The target was a rosid lactate/malate dehydrogenase N-terminal domain-containing protein.

Target sequence: MCSQEEETKSWKKLINIAVSGAAGMISNHLLFKLAAGEVFGPDQPIALKLLGSERSFQALEGVAMELEDSLFPLLREVSIGIDPYDVFQDVEWALLIGAKP

Starting nanobody, numbered sequentially along the chain: DVQLVESGGGLVQAGGSLGLSCAASGTDYDVVLAGWYRQAPGKQREMVATSLSSGSTKYADSAKGRFTISRDNAKNTVYLQMNSLKPEDTAVYYCNYLFPINSVLAREYWGQGTQVTVSS

Structure prediction before any mutation:
């Protein structure tokens, strides 16, 4: 049986989205909405760049694994960083949850 | 809508100085990240200097000690002061802003580019 998910889909160009404060409870809910296409649309592939701290890094790893395990077709990549320059560089959008970097 | 206006480019002799500016309009929020990039013919665009809203700065190795990024938040303007210019600094320089459009969401904007030419 041929997979319908791989056929004839017209995807928009991938966009990179940075998220600050990504380990928080509000951010977790929003990340899943982003991955599901509820924010940028059902035909908009995304890559998420999650900004955390040394303190929050393990919690972020858990969130990233949950996102990846959910197999959202729009979510093409999840990465985690603690350096705001690495996370916020070369992104089309940023979500500013909590304190600004 | 946000618009970026770059200025200050031109022709300068090696060892000289130029100041670039990039003014942003269309929002009342402070910029999240502002930076200068450059692209020489046949090369990929590269970061030169960036500044976070916190005031911290980061420079490419090729720019350290010679270039200074600064900003005037009242004018929503970022500057790049370039000293001790070398022919290898010849490129089109672009400003790049990650700029809030509301209290939660910020978007990337690019300037149109300004040519800097350093003659030997």
């Amino acid at each position: 049986m041929c997979s319908q998910e791989e056929e004839t889909k017209s995807w928009k160009k991938l966009i990179n989205i940075a998220v600050s404060g990504a380990a928080g409870m509000i951010s977790n809910h929003l990340l899943f909405k982003l991955a599901a296409g509820e924010v940028f649309g059902p035909d908009q592939p995304i890559a998420l760049k999650l900004l955390g701290s040394e303190r929050s890094f393990q919690a972020l790893e858990g969130v990233a694994m949950e996102l990846e395990d959910s197999l959202f077709p729009l979510l093409r990549e999840v990465s985690i960083g603690i350096d705001p320059y690495d996370v916020f560089q070369d992104v089309e959008w940023a979500l500013l949850i909590g304190a600004k970097p | 809508d946000v618009q970026l206006v770059e200025s200050g480019g031109g022709l300068v002799q090696a060892g000289g100085s130029l100041g670039l500016s990039c003014a942003a309009s269309g929002t009342d929020y402070d910029v999240v990240l502002a930076g200068w990039y450059r692209q020489a013919p046949g090369k990929q665009r590269e970061m030169v200097a960036t500044s976070l809203s916190s005031g911290s700065t980061k420079y490419a190795d090729s720019a350290k000690g010679r270039f200074t990024i600064s900003r005037d938040n009242a004018k929503n303007t970022v500057y790049l002061q370039m000293n001790s210019l070398k022919p290898e600094d010849t490129a089109v320089y672009y400003c790049n802003y990650l700029f809030p459009i509301n209290s939660v969401l910020a978007r990337e904007y690019w300037g149109q580019g300004t040519q800097v030419t350093v003659s030997s």

All structures and binding outcomes described here were computed, not measured.

## Proline in place of Leu105

The first variant put proline in place of the binder's Leu105, a CDR3 residue that rested against target Trp93 and Leu95. Per the predictions, the substitution appeared to compromise binding severely, and it was dropped. No reliable pose emerged. Proline probably removed hydrophobic contact and distorted a stretch whose flanking residues formed backbone hydrogen bonds with a target strand.

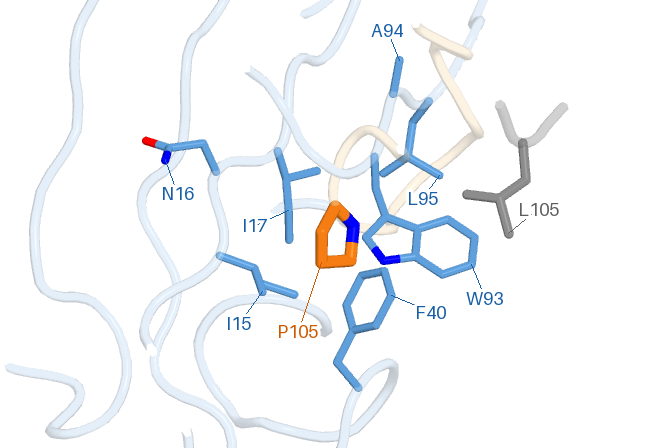
Proline (orange) in place of Leu105 (gray), overlaid on the earlier pose, with target residues including Trp93 and Leu95 in blue. Throughout, dashed lines are the polar contacts of just the one model drawn; the discussion ignores those that don't recur across predictions.

## Isoleucine in place of Ser56

In CDR2, isoleucine replaced Ser56, which hydrogen-bonded to target Tyr85 through both backbone and side chain. For this variant, predicted binding persisted essentially unchanged, so serine stayed. Isoleucine kept the backbone bond and lay against Tyr85, while binder Thr50 and Lys58 gained backbone bonds to that tyrosine. These gains may have offset the lost hydroxyl.

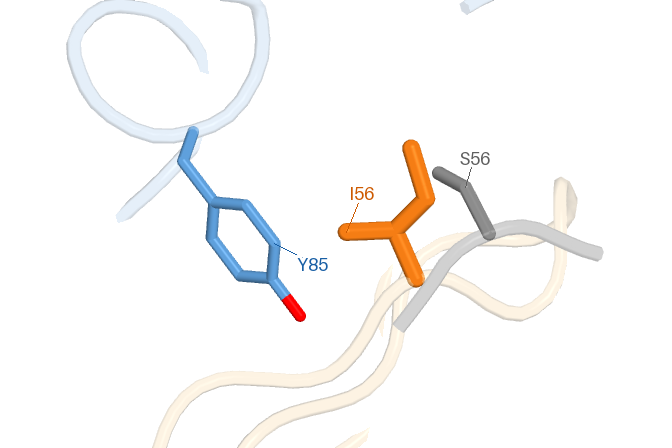
Isoleucine in place of Ser56, beside target Tyr85.

## Arginine in place of Leu52

Arginine replaced Leu52, a CDR2 residue nestled against target Pro84 and Tyr85. This binder was predicted to engage the target far less tightly than the baseline and was set aside. It could not be placed with confidence, but a long, charged side chain plausibly suited this largely nonpolar patch poorly.

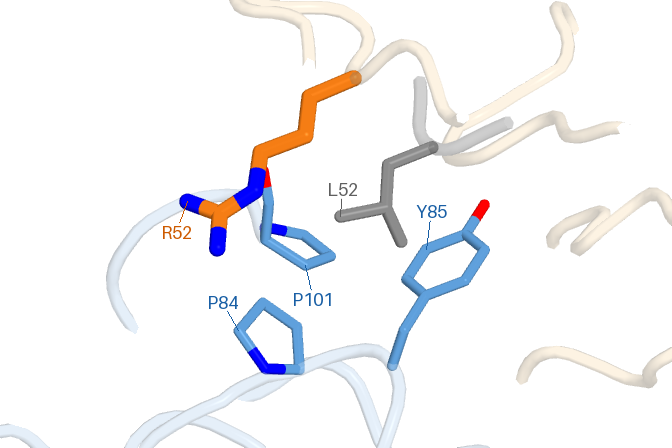
Arginine in place of Leu52, with target Pro84, Tyr85 and Pro101.

## Arginine in place of Lys58

CDR2's Lys58, which touched target Tyr85 and formed a salt bridge with Asp86, became arginine. The change helped predicted binding, and the variant became the baseline. Arginine kept both interactions and added a salt bridge to target Asp83, probably because its broad guanidinium group could reach both carboxylates.

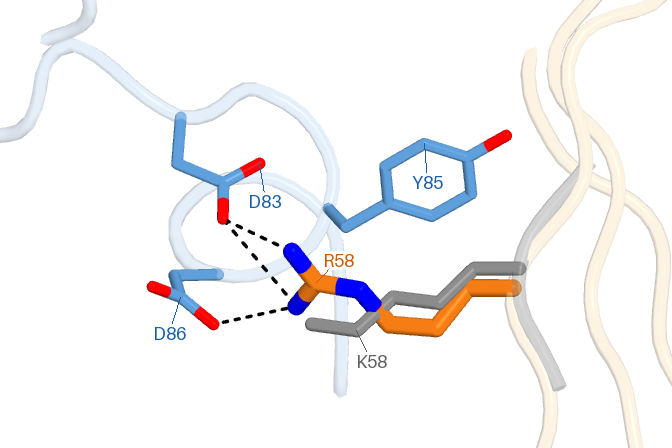
Arginine in place of Lys58, with target Asp83, Tyr85 and Asp86.

## Phenylalanine in place of Leu52

Phenylalanine took the place of binder Leu52 against target Pro84 and Tyr85. In the calculations, the substitution appeared neutral, and leucine was retained. The ring kept those contacts and also reached target Phe88 and Pro101, suggesting that the patch had room for a larger hydrophobic group without rewarding it.

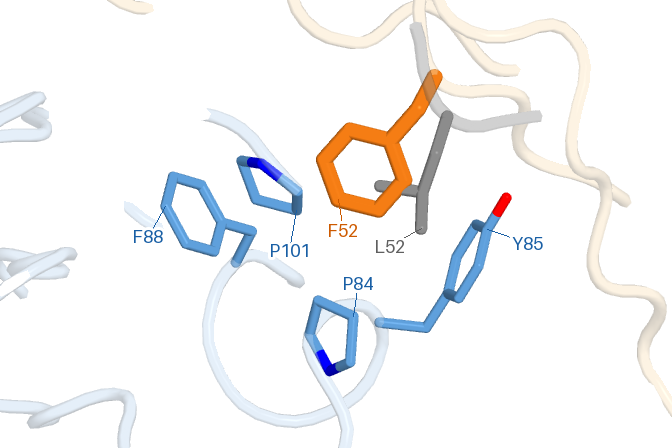
Phenylalanine in place of Leu52, with target Pro84, Tyr85, Phe88 and Pro101.

## Aspartate in place of Leu52

The same leucine, contacting target Pro84 and Tyr85, was changed to aspartate. For this variant, modelled binding deteriorated sharply, and the baseline stood. Aspartate touched Tyr85 and made a backbone hydrogen bond to it, but lost Pro84, while binder Ser56 lost its side-chain bond to Tyr85. Burying a carboxylate against these rings was probably costly.

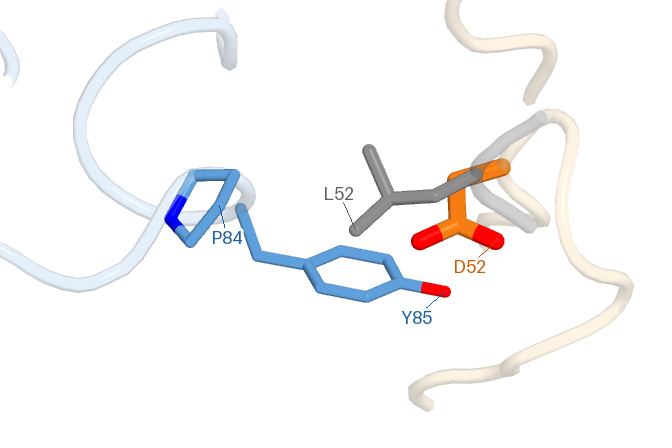
Aspartate in place of Leu52, with target Pro84 and Tyr85.

## Arginine in place of Ser54

Arginine replaced CDR2's Ser54, which only grazed target Pro101. The resulting binder was expected to hold the target less tightly than the baseline and was not kept. Arginine found no lasting partner, and binder Leu33, Thr50 and Ser56 lost interactions with target Tyr85. The bulky residue may have unsettled the loop.

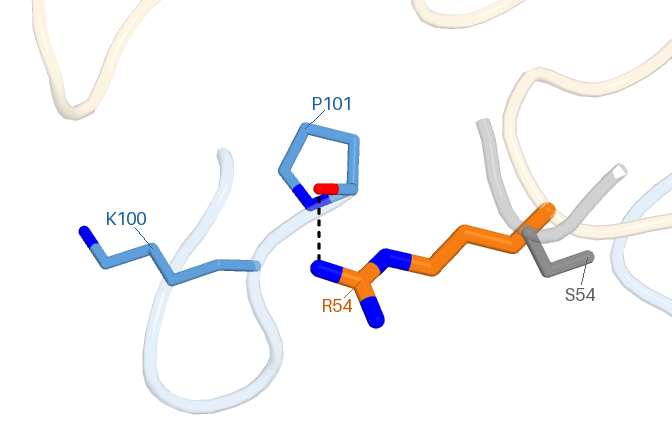
Arginine in place of Ser54, with target Lys100 and Pro101.

## Serine in place of Asn102

Serine replaced Asn102, a CDR3 residue without persistent target contact. The change was neutral for predicted binding and was not carried forward. Serine made no stable contact either, consistent with a position outside the interface.

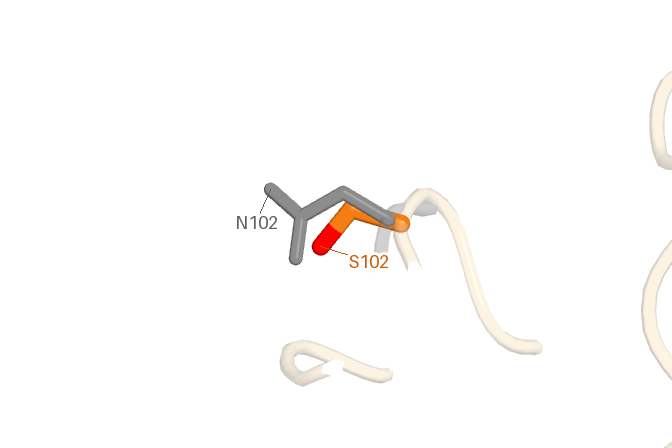
Serine in place of Asn102, with no target residue near enough to draw.

## Glutamate in place of Asp30

In CDR1, glutamate replaced Asp30, which lightly brushed target Lys100. Per the modelling, this appeared to make no difference to binding, so aspartate stayed. The longer side chain formed a salt bridge with Lys100, whose benefit may have been cancelled by the cost of ordering and desolvating the flexible partners.

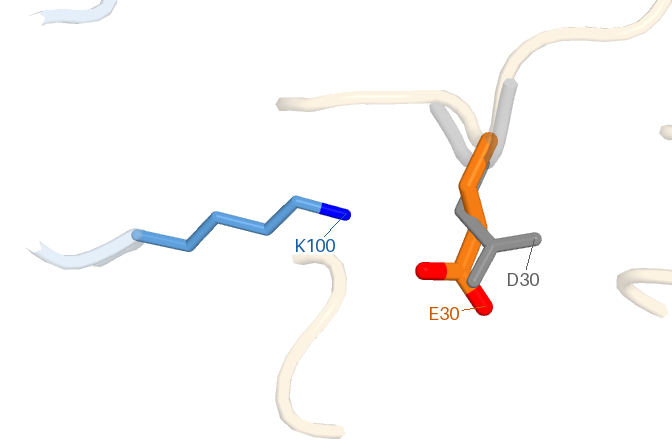
Glutamate in place of Asp30, with target Lys100.

## Tyrosine in place of Ser56

Binder Ser56, hydrogen-bonded to target Tyr85, became tyrosine. For this variant, computed binding deteriorated, and serine was kept. Tyrosine lost the backbone and side-chain bonds and scarcely met Tyr85, while binder Leu52 lost contact with target Pro84. Since isoleucine had been tolerated, the likelier problem was the ring's bulk rather than the missing serine hydroxyl.

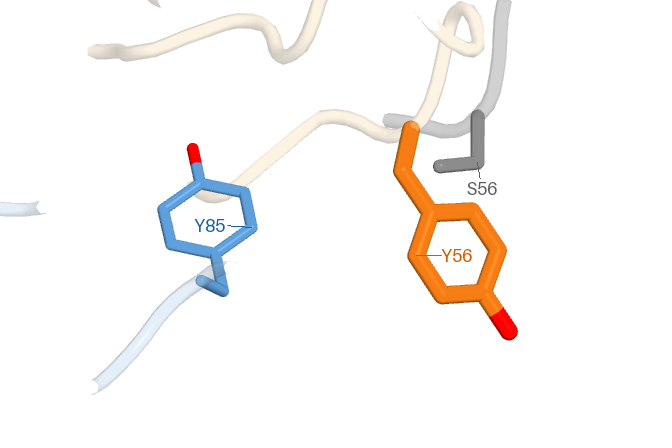
Tyrosine in place of Ser56, beside target Tyr85.

## Tryptophan in place of Leu105

Tryptophan replaced CDR3's Leu105, which lay against target Trp93 and Leu95. The binder bearing it was predicted to engage the target more tightly than the baseline and took over that role, with Arg58 retained. The indole kept the old contacts and added target Ile17, Leu34, Phe40 and Ala94, probably filling a hydrophobic hollow that leucine had only partly occupied. Elsewhere, binder Tyr37 and Thr50 gained hydrogen bonds to target Asp90 and Gln89, respectively.

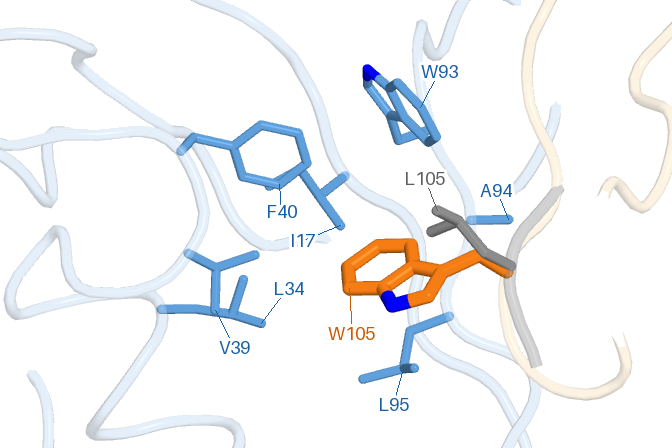
Tryptophan in place of Leu105, with target residues including Ile17, Leu34, Phe40 and Trp93.

## Isoleucine in place of Leu52

Binder Leu52, the neighbour of target Pro84 and Tyr85, was exchanged for isoleucine. The change hurt predicted binding and was discarded. Isoleucine touched Tyr85 but missed Pro84, and binder Thr50 lost its bond to target Gln89. Shape apparently mattered alongside hydrophobicity, as leucine and phenylalanine both branch farther from the backbone and both reached Pro84.

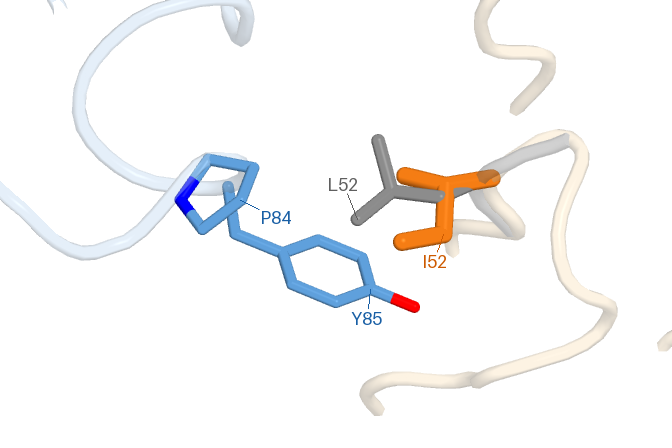
Isoleucine in place of Leu52, with target Pro84 and Tyr85.

## Lysine in place of Glu108

Lysine replaced CDR3's Glu108, which touched target Val91 and Glu92 and shared a backbone hydrogen bond with the latter, bringing like charges close. Per the predictions, the substitution appeared to boost binding, and it joined Arg58 and Trp105 in the baseline. Lysine kept the bond and contact with Glu92 and added hydrogen bonds to the target backbone at Gln89 and Val91. Relief of repulsion and the new bonds probably both contributed.

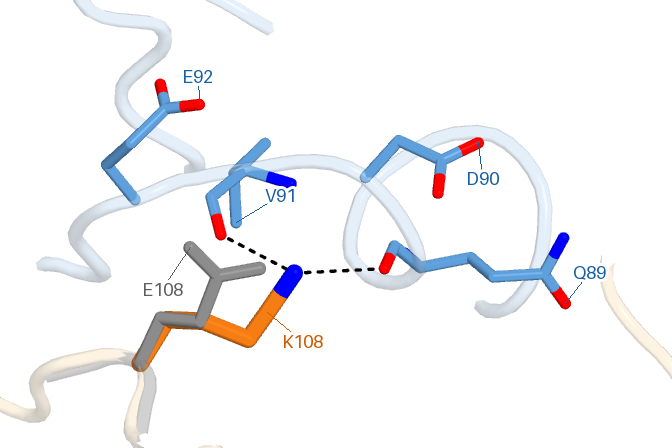
Lysine in place of Glu108, with target Gln89, Asp90, Val91 and Glu92.

## Histidine in place of Leu98

Histidine replaced CDR3's Leu98, which sat against target Phe88 and Ala94. For this variant, predicted binding deteriorated greatly, so leucine remained. Histidine hydrogen-bonded to the backbone of target Val91 but gave up both nonpolar contacts, and binder Tyr37 and Thr50 lost their hydrogen bonds to the target. A polar ring seemed a poor match for this hydrophobic spot.

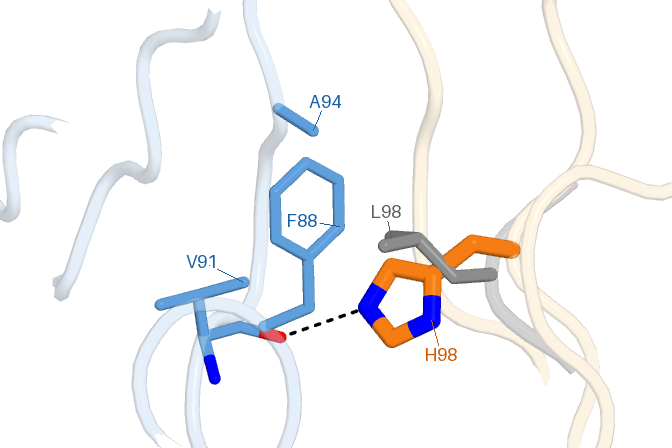
Histidine in place of Leu98, with target Phe88, Val91 and Ala94.

## Leucine in place of Ser51

Leucine replaced CDR2's Ser51, which had only marginal contact with target Tyr85. This binder was modelled as engaging the target about as tightly as the baseline, which stayed in place. Leucine made no sustained target contact. Binder Val32 and Met47 picked up contacts with target Leu96 and Gln89, respectively, to no evident benefit.

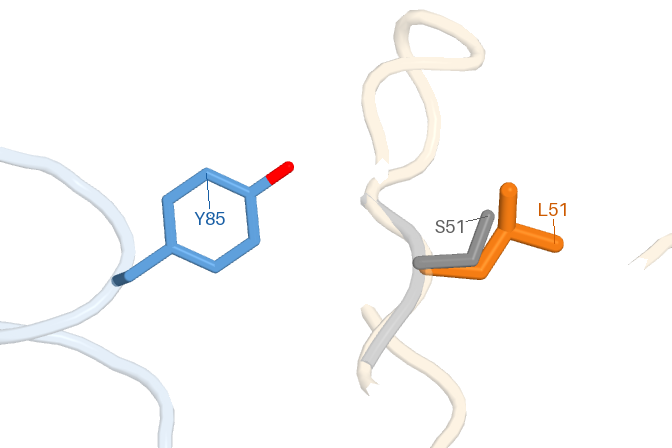
Leucine in place of Ser51, with target Tyr85.

## Methionine in place of Trp105

Methionine replaced binder Trp105, which contacted target Ile17, Leu34, Phe40 and Trp93 through Leu95. The change hurt computed binding, and tryptophan was retained. Methionine still reached Phe40, Trp93 and Leu95 but lost Ile17, Leu34 and Ala94, supporting the idea that this hollow favored a large, broad side chain.

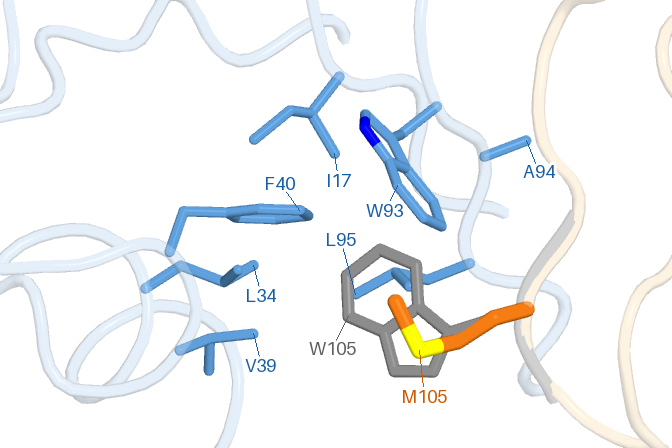
Methionine in place of Trp105, with target residues including Ile17, Leu34, Phe40 and Leu95.

## Isoleucine in place of Ala106

Isoleucine replaced CDR3's Ala106, whose backbone hydrogen-bonded to that of target Ala94. In the calculations, the substitution appeared to compromise binding badly, and it was dropped. Without a dependable pose, contacts could not explain the result, though a bulky branched side chain may have obstructed the strand pairing.

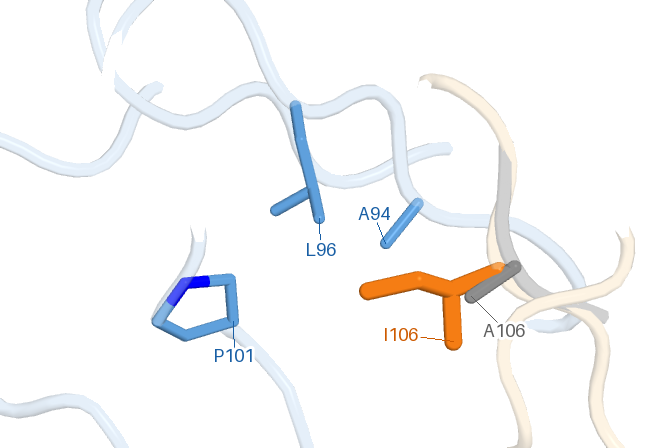
Isoleucine in place of Ala106, with target Ala94, Leu96 and Pro101.

## The final design and the target's preferences

The best design carried arginine in place of Lys58, tryptophan in place of Leu105 and lysine in place of Glu108. Its interface was confidently modelled, and its predicted binding was far better than that of the starting nanobody.

Final sequence: DVQLVESGGGLVQAGGSLGLSCAASGTDYDVVLAGWYRQAPGKQREMVATSLSSGSTRYADSAKGRFTISRDNAKNTVYLQMNSLKPEDTAVYYCNYLFPINSVWARKYWGQGTQVTVSS

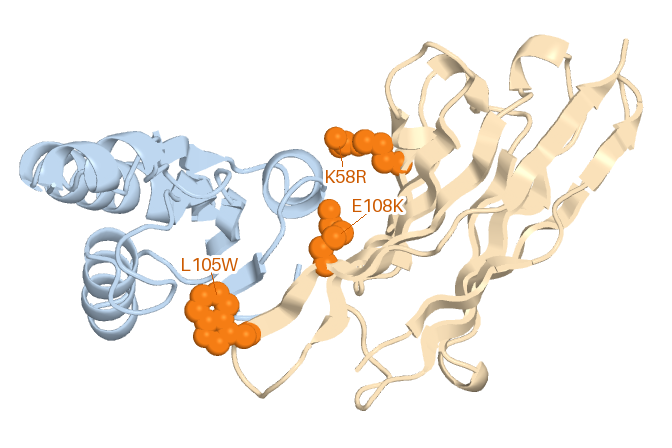
The final complex, with the target pale blue, the binder pale orange and the side chains of Arg58, Trp105 and Lys108 as orange spheres.

The predictions favored a CDR3 whose backbone at positions 104, 106 and 108 paired with target Leu96, Ala94 and Glu92. They preferred a large aromatic at binder position 105 to reach target Ile17, Leu34 and Phe40, a small residue at 106, and a positive charge at 108 beside target Glu92. Binder position 98 did better with nonpolar leucine against target Phe88 and Ala94.

In CDR2, they favored close contact around target Tyr85: leucine or phenylalanine at 52, a modestly sized residue that preserved the backbone bond at 56, and arginine at 58, whose salt bridge to target Asp83 persisted in the final model.

The largest predicted penalties came from either charge at binder position 52, histidine at 98, proline at 105 and isoleucine at 106. Isoleucine at 52, arginine at 54, tyrosine at 56 and methionine instead of tryptophan at 105 were also disfavored, while the substitutions tried at 30, 51 and 102 made little difference.